The target was a bacterial DUF2442 domain-containing protein.

Target sequence: MSTLRIEQSEARAQHVKVTADTLTVDLTDGRTISVPLAWFPRLLHGSVSERSNWRFIARGEGIHWTNLDEDISVEGLLHGQQSRESHASLERWLKNRQRKKSSHDKTPNRGLQPTLCTQKTRARRG

Starting minibinder sequence: SLKELLKNGDYYKKVERENYVIEIEKEEDLLYLKIRIPGFGKVFARYSDSKFDVFPSFEGGVEPDEETLKIIKEAIEEAERLLQ

Every structure and effect on binding below was computed from a model's assessment of the interface, not measured.

## Trial 1: F58N

With F58N made, the binder was predicted to grip the target more loosely than the starting design, which remained the baseline. The binder's loop residue Phe58 had made a backbone hydrogen bond to target Gln81. Asparagine has the same backbone, but the variant could not be placed reliably, so the cause stayed unclear.

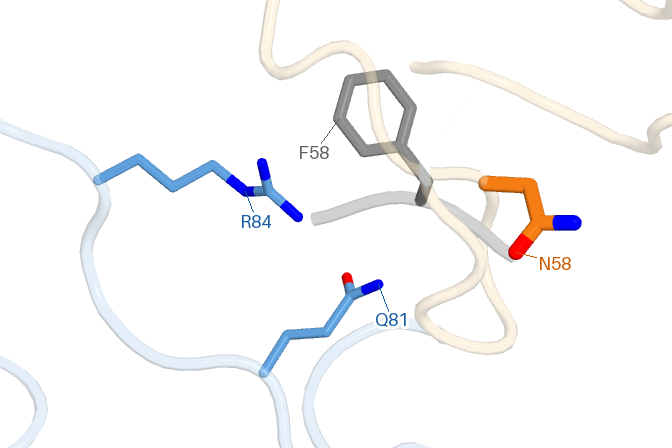
F58N overlaid on the earlier pose, with the old side chain gray, the new one orange, and target Gln81 and Arg84 blue. These views use one predicted model apiece and draw its polar contacts as dashes; the text follows the consensus of the predictions, so the two can differ.

## Trial 2: L30W/K42Y/R46K

For L30W/K42Y/R46K, predicted affinity decreased relative to the baseline. On the binder's sheet, Leu30 had rested against target Arg55, Ile57 and His64. Binder Lys42 had formed salt bridges with target Glu10 and Glu61, and binder Arg46 with target Asp69 and Asp71. No dependable pose emerged, leaving tryptophan's bulk, the lost charge and lysine's shorter reach all suspects.

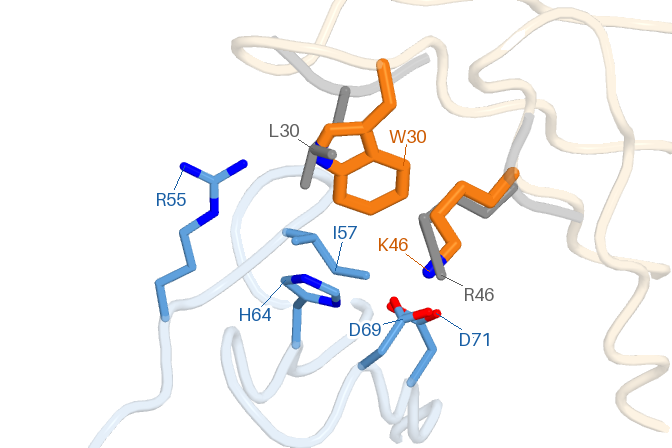
R46K and L30W on the earlier pose, with target Arg55, Ile57, His64, Asp69 and Asp71.

## Trial 3: P56G/F58N/E59D

The P56G/F58N/E59D variant was predicted to bind better and became the baseline. In the binder's fifth strand, Gly56 gave up proline's contacts with target Arg84. In the following loop, Asn58 settled against target Glu75, while Asp59 no longer held a negative charge beside it. As the pose shifted, binder Tyr32 gained a hydrogen bond to target Asp71, and binder Ser57 lost one to target Ser73.

Relief of charge repulsion may have helped, though no edit could be credited separately. F58N had been unfavorable alone, yet belonged to a favorable combination.

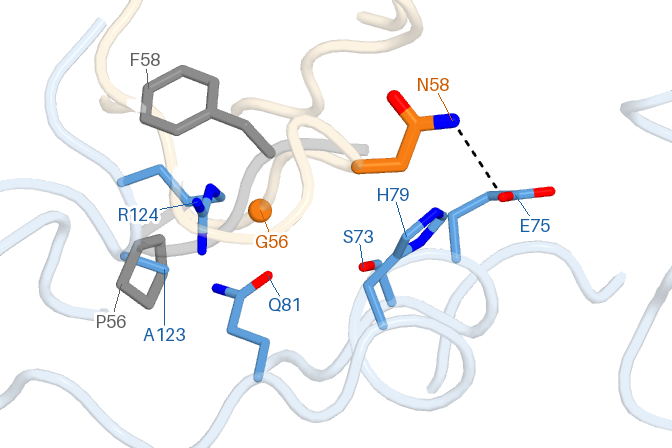
P56G and F58N, with the old binder on the new pose, near target Ser73, Glu75, His79 and Gln81.

## Trial 4: F44L/F55P/D59E

Once F44L/F55P/D59E was introduced, the modelled grip was looser than the baseline's. On the binder's sheet, Phe44 had lain against target Glu61 and Ser73, and Phe55 against target Ile57, Asp71, Ile72 and Ser73. The variant's placement was uncertain. Proline removed a broad aromatic surface and tends to disrupt strands, while the longer Glu59 might have restored repulsion in the binder's loop.

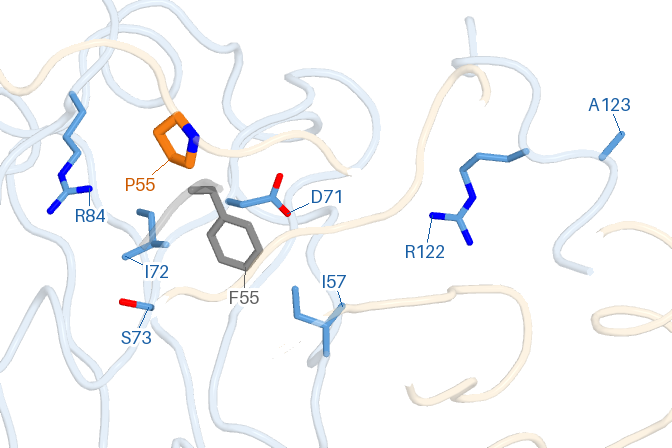
F55P among target Ile57, Asp71, Ile72 and Ser73.

## Trial 5: D53V

With D53V on the binder, computed affinity increased greatly, and the edit was carried forward. Neither side chain at this fifth-strand position made a lasting target contact. The pose shifted, however, bringing binder Glu27, Leu30 and Tyr32 against target Arg59, Arg55 and Ala58, respectively, while Tyr32 lost its hydrogen bond to target Asp71. Valine favors strands much more than aspartate does, so a steadier sheet was a plausible indirect explanation.

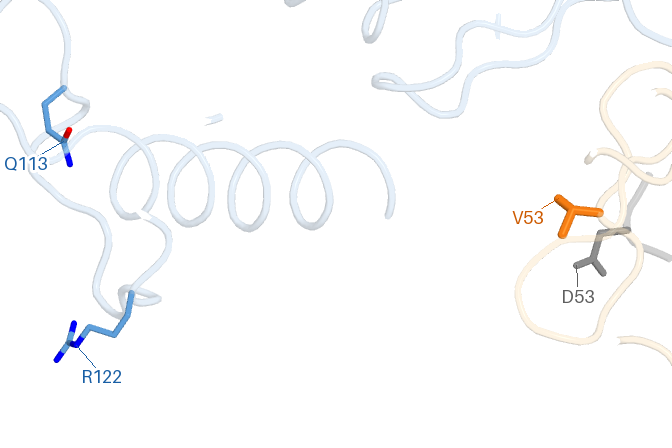
D53V with target Gln113 and Arg122.

## Trial 6: L30Y/K42Y/G60V

The L30Y/K42Y/G60V variant was expected to bind far worse than the baseline. Binder Leu30 had fitted against target Arg55 and His64, binder Lys42 had paired with target Glu10 and Glu61, and the binder's loop residue Gly60 had grazed target His79. No trustworthy pose was found. As in trial 2, a large aromatic at position 30 accompanied charge loss at 42, so their effects could not be separated.

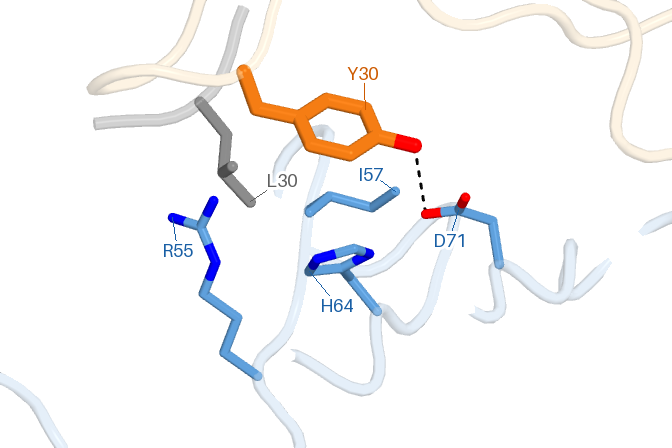
L30Y beside target Arg55, Ile57, His64 and Asp71.

## Trial 7: S57L

After S57L, the binder was predicted to hold the target more tightly, making this the new baseline. Leu57, on the binder's fifth strand, kept the backbone hydrogen bond to target Gln81 and added packing against target Arg84. Arginine's hydrocarbon stem can support a nonpolar neighbor, which may have outweighed the loss of packing between binder Glu28 and target Arg55 as the pose moved.

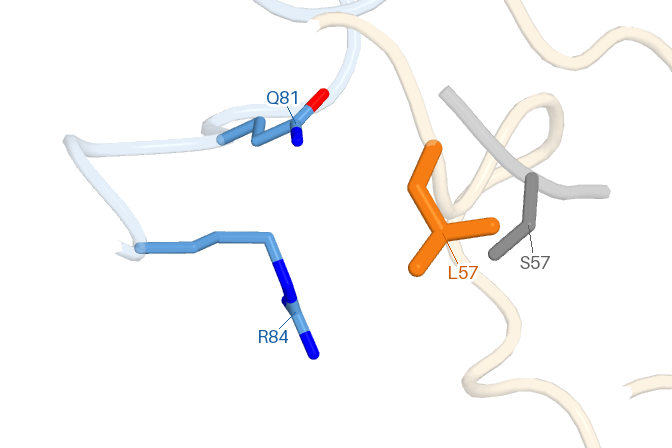
S57L with target Gln81 and Arg84.

## Trial 8: F55I

For F55I, predicted affinity fell far below the baseline's. The binder's fifth-strand Phe55 had spanned target Asp71, Ile72 and Ser73, whereas isoleucine reached only Asp71. In the altered pose, binder Glu27 and Tyr32 also lost contacts along target Ile57 to Arg59. Hydrophobicity alone apparently could not replace the ring's reach and flat face.

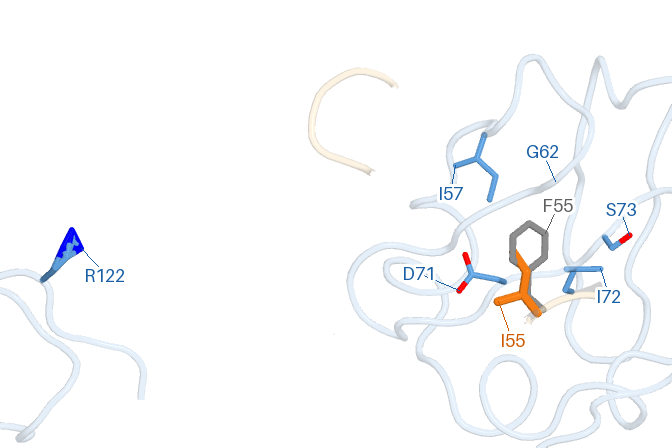
F55I among target Ile57, Asp71, Ile72 and Ser73.

## Trial 9: E27I/F44R/G61N

The E27I/F44R/G61N variant bound far worse in the prediction. Glu27, on the binder's second strand, had hydrogen-bonded to the backbone of target Ala58 and Arg59, which an isoleucine side chain cannot do. Binder Phe44 had covered target Ala58 and Glu61, while binder Gly61 had only brushed target His79. Without a reliable pose, the loss could not be assigned to one edit.

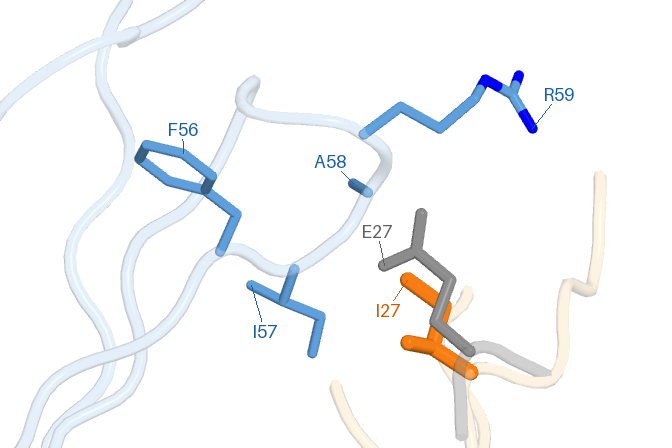
E27I on the earlier pose, beside target Phe56, Ile57, Ala58 and Arg59.

## Trial 10: G41Y/K42H/D59N

Once G41Y/K42H/D59N was made, the computed grip was far looser. Lys42, on the binder's fourth strand, had bridged to target Glu10, Glu61 and Glu75; in the shifted pose, histidine merely skimmed Glu75. Binder Tyr41 and Asn59 found no stable partners. Shorter and mostly neutral, histidine probably suited this acidic patch poorly, although the other edits may have contributed.

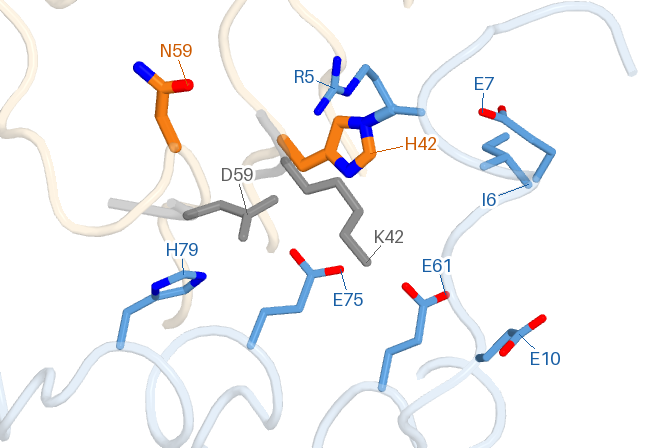
K42H and D59N with target Glu10, Glu61, Glu75 and His79.

## Trial 11: V62I

With V62I, predicted affinity roughly matched the baseline's, and the edit was not kept. This binder loop position had no persistent target contact with either side chain. The pose moved, but a slightly larger nonpolar residue seemed to matter little there.

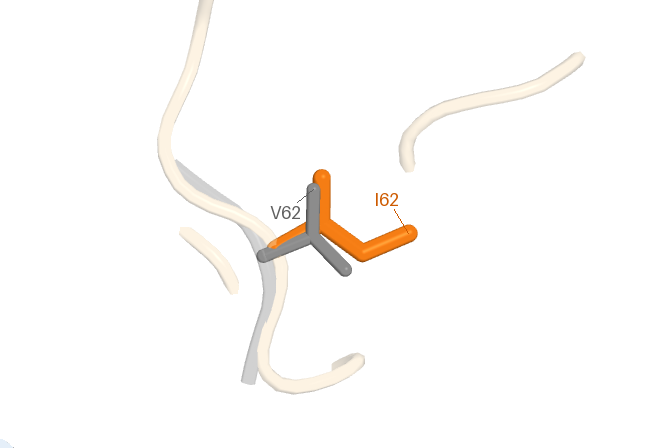
V62I, with no target residue near enough to draw.

## Trial 12: E27D/E28A/R36I

The prediction for E27D/E28A/R36I was far worse binding. Binder Asp27 lost glutamate's hydrogen bonds to the backbone of target Ala58 and Arg59, and Ala28, in the adjoining loop, lost the salt bridge to target Arg55. Binder position 36 had no steady partner before or after. The pose shifted, and binder Arg46 left target Ile57. Reduced reach and charge may together have loosened this edge.

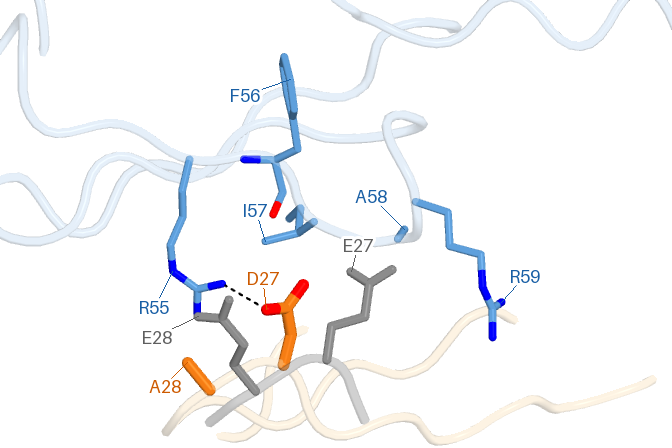
E27D and E28A along target Arg55 to Arg59.

## Trial 13: K51R

After K51R, the binder was expected to grip about as tightly as the baseline, which stayed in place. The swap preserved a positive charge on the binder's fifth strand. Although the pose changed, neither residue engaged the target consistently, in keeping with the neutral result.

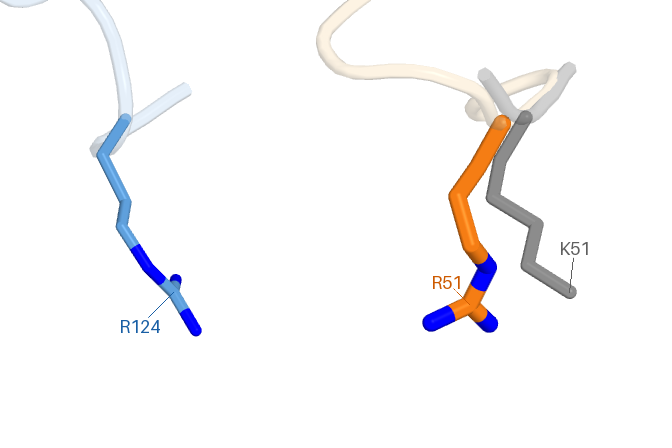
K51R with target Arg124.

## Trial 14: F44N/R46N/F55N

For F44N/R46N/F55N, computed affinity dropped sharply. Binder Arg46 had combined packing on target Ile57, a hydrogen bond to target His64, and salt bridges to target Asp69 and Asp71. The two phenylalanines had supplied packing from the same sheet. Small, neutral asparagines probably replaced neither the charge nor the surface, though the complex was too uncertain to show this.

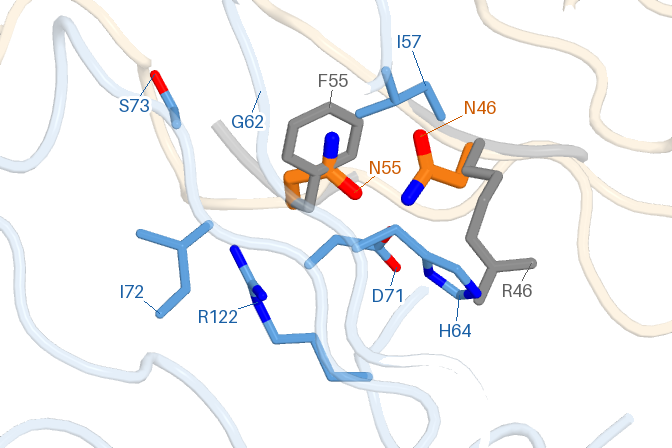
F55N and R46N on the earlier pose, with target Ile57, His64, Asp71, Ile72 and Ser73.

## Trial 15: F52D/V54W/G60Y

The F52D/V54W/G60Y variant was predicted to bind far worse. Binder positions 52 and 54, on the fifth strand, lacked steady target contacts throughout, and position 60 still only grazed target His79. Yet the pose moved, stripping contacts from binder Glu27 and putting binder Lys51 near the like-charged target Arg42. The edited residues' contacts did not explain the loss; disturbed packing within the binder was one possibility.

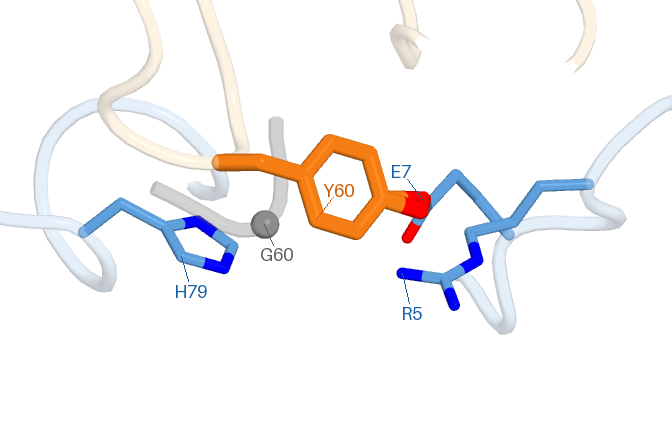
G60Y with target Arg5, Glu7 and His79.

## Trial 16: I24L/F44L/L69R

Once I24L/F44L/L69R was made, the modelled grip tightened, and all three edits entered the baseline. Leu44, on the binder's fourth strand, stayed against target Glu61 but no longer packed against target Ala58. Binder Leu24 in the second strand and Arg69 in the second helix made no lasting target contact.

Elsewhere, binder Asp59 gained a backbone hydrogen bond to target His79, while binder Lys34 and Lys42 lost salt bridges to target Glu10 and Glu75, respectively. These mixed changes offered no clear explanation, and F44L had also been part of the unfavorable trial 4.

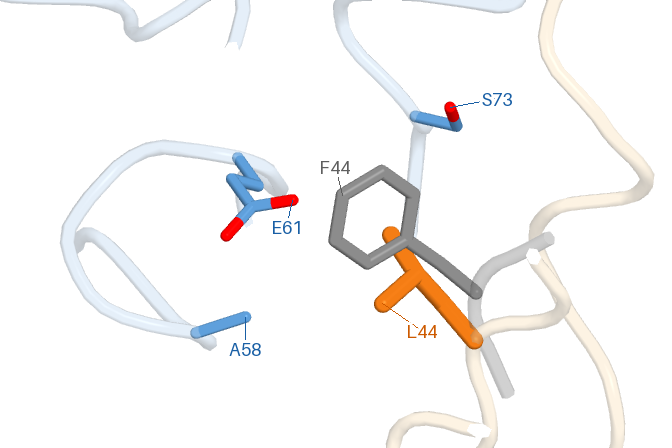
F44L beside target Ala58, Glu61 and Ser73.

## Trial 17: F55N

With F55N alone, predicted affinity decreased greatly. The binder's ring had covered target Ile57, Asp71, Ile72 and Ser73, whereas asparagine made only glancing contacts. The rearranged pose added a backbone hydrogen bond between binder Gly56 and target Ser73, but cost packing from binder Leu30 and Arg46. Together with F55I, this suggested that the site needed a broad aromatic side chain.

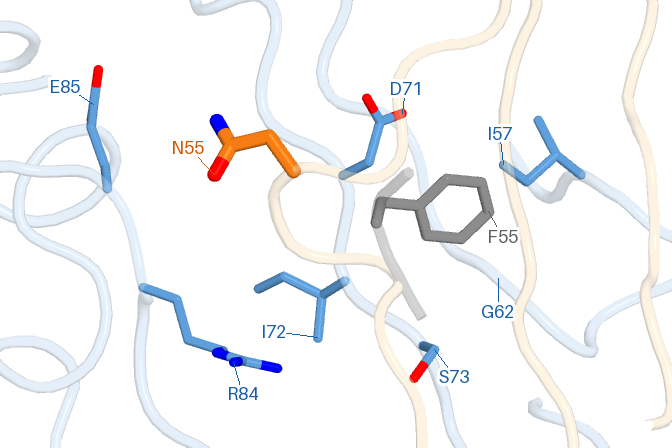
F55N with target Ile57, Asp71, Ile72, Ser73, Arg84 and Glu85.

## Trial 18: R17K/E27D/D59A

The R17K/E27D/D59A variant was computed to bind worse than the baseline. In the binder's loops, Lys17 had no regular target partner, and Ala59 removed a like charge near target Glu75 but lost the backbone hydrogen bond to target His79. Binder Asp27 gained a backbone hydrogen bond to target Arg55. The shifted pose also pulled binder Tyr32 and Arg46 off target Ile57 and broke binder Arg36's salt bridge to target Glu10, perhaps outweighing the gains.

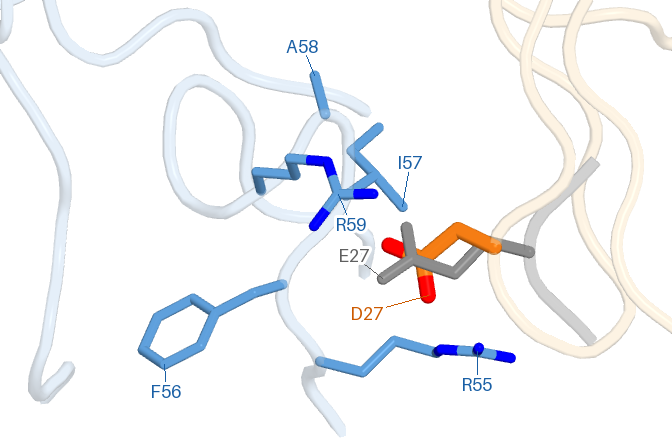
E27D along target Arg55 to Arg59.

## Trial 19: E28V/S48E/G60S

After E28V/S48E/G60S, the predicted grip was looser than the baseline's. Binder Val28 gave up the salt bridge to target Arg55, and Glu48, on the binder's fourth strand, placed a negative charge beside target Asp69. Binder Ser60, like glycine, scarcely met target His79. Both charge changes looked unfavorable, although neither was tested alone.

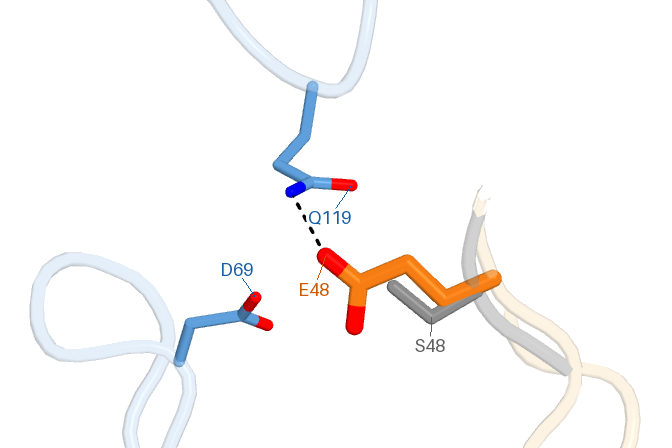
S48E, with the old binder on the new pose, near target Asp69 and Gln119.

## What the predictions favored

The best design came from trial 16 and carried I24L/F44L/D53V/P56G/S57L/F58N/E59D/L69R. It was predicted to bind far better than the start, with a confidently modelled interface.

Final sequence: SLKELLKNGDYYKKVERENYVIELEKEEDLLYLKIRIPGFGKVLARYSDSKFVVFGLNDGGVEPDEETRKIIKEAIEEAERLLQ

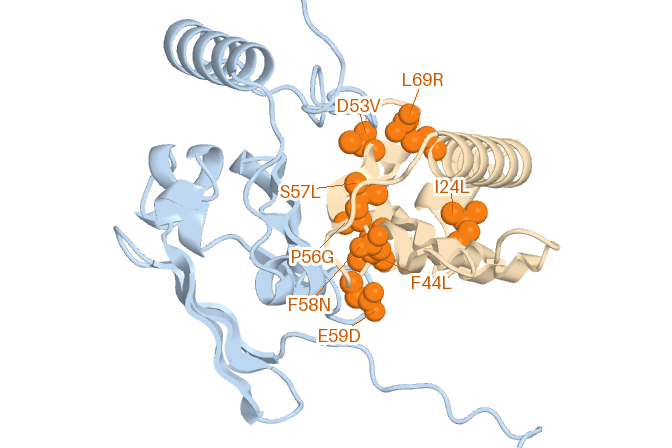
The final complex, with the target pale blue, the binder pale orange, and side chains that differ from the start as orange spheres.

The predictions favored a binder sheet with phenylalanine at position 55, spread across target Ile57 and Asp71 to Ser73. This was the clearest requirement, since isoleucine and asparagine each caused a large predicted loss alone. Binder Leu30, Tyr32 and Leu44 supplied further packing. Single edits also supported leucine at 57 and valine at 53, the latter apparently acting indirectly.

Around that packing, the favored designs matched the target's charges. Binder Lys34, Arg36 and Lys42 faced the patch formed by target Glu10 and Glu61, and binder Arg46 reached target His64, Asp69 and Asp71. Among the binder's acids, Glu25 paired with target Arg59, Glu28 and Asp29 with target Arg55, and Glu63 with target Arg84.

Beyond losing the ring at 55, the changes to avoid were less certain because they came in combinations. The predictions disfavored binders with large aromatics at 30, no positive charge at 42, or replacements for Glu27, Glu28 or Arg46, as well as one with an added acid facing target Asp69.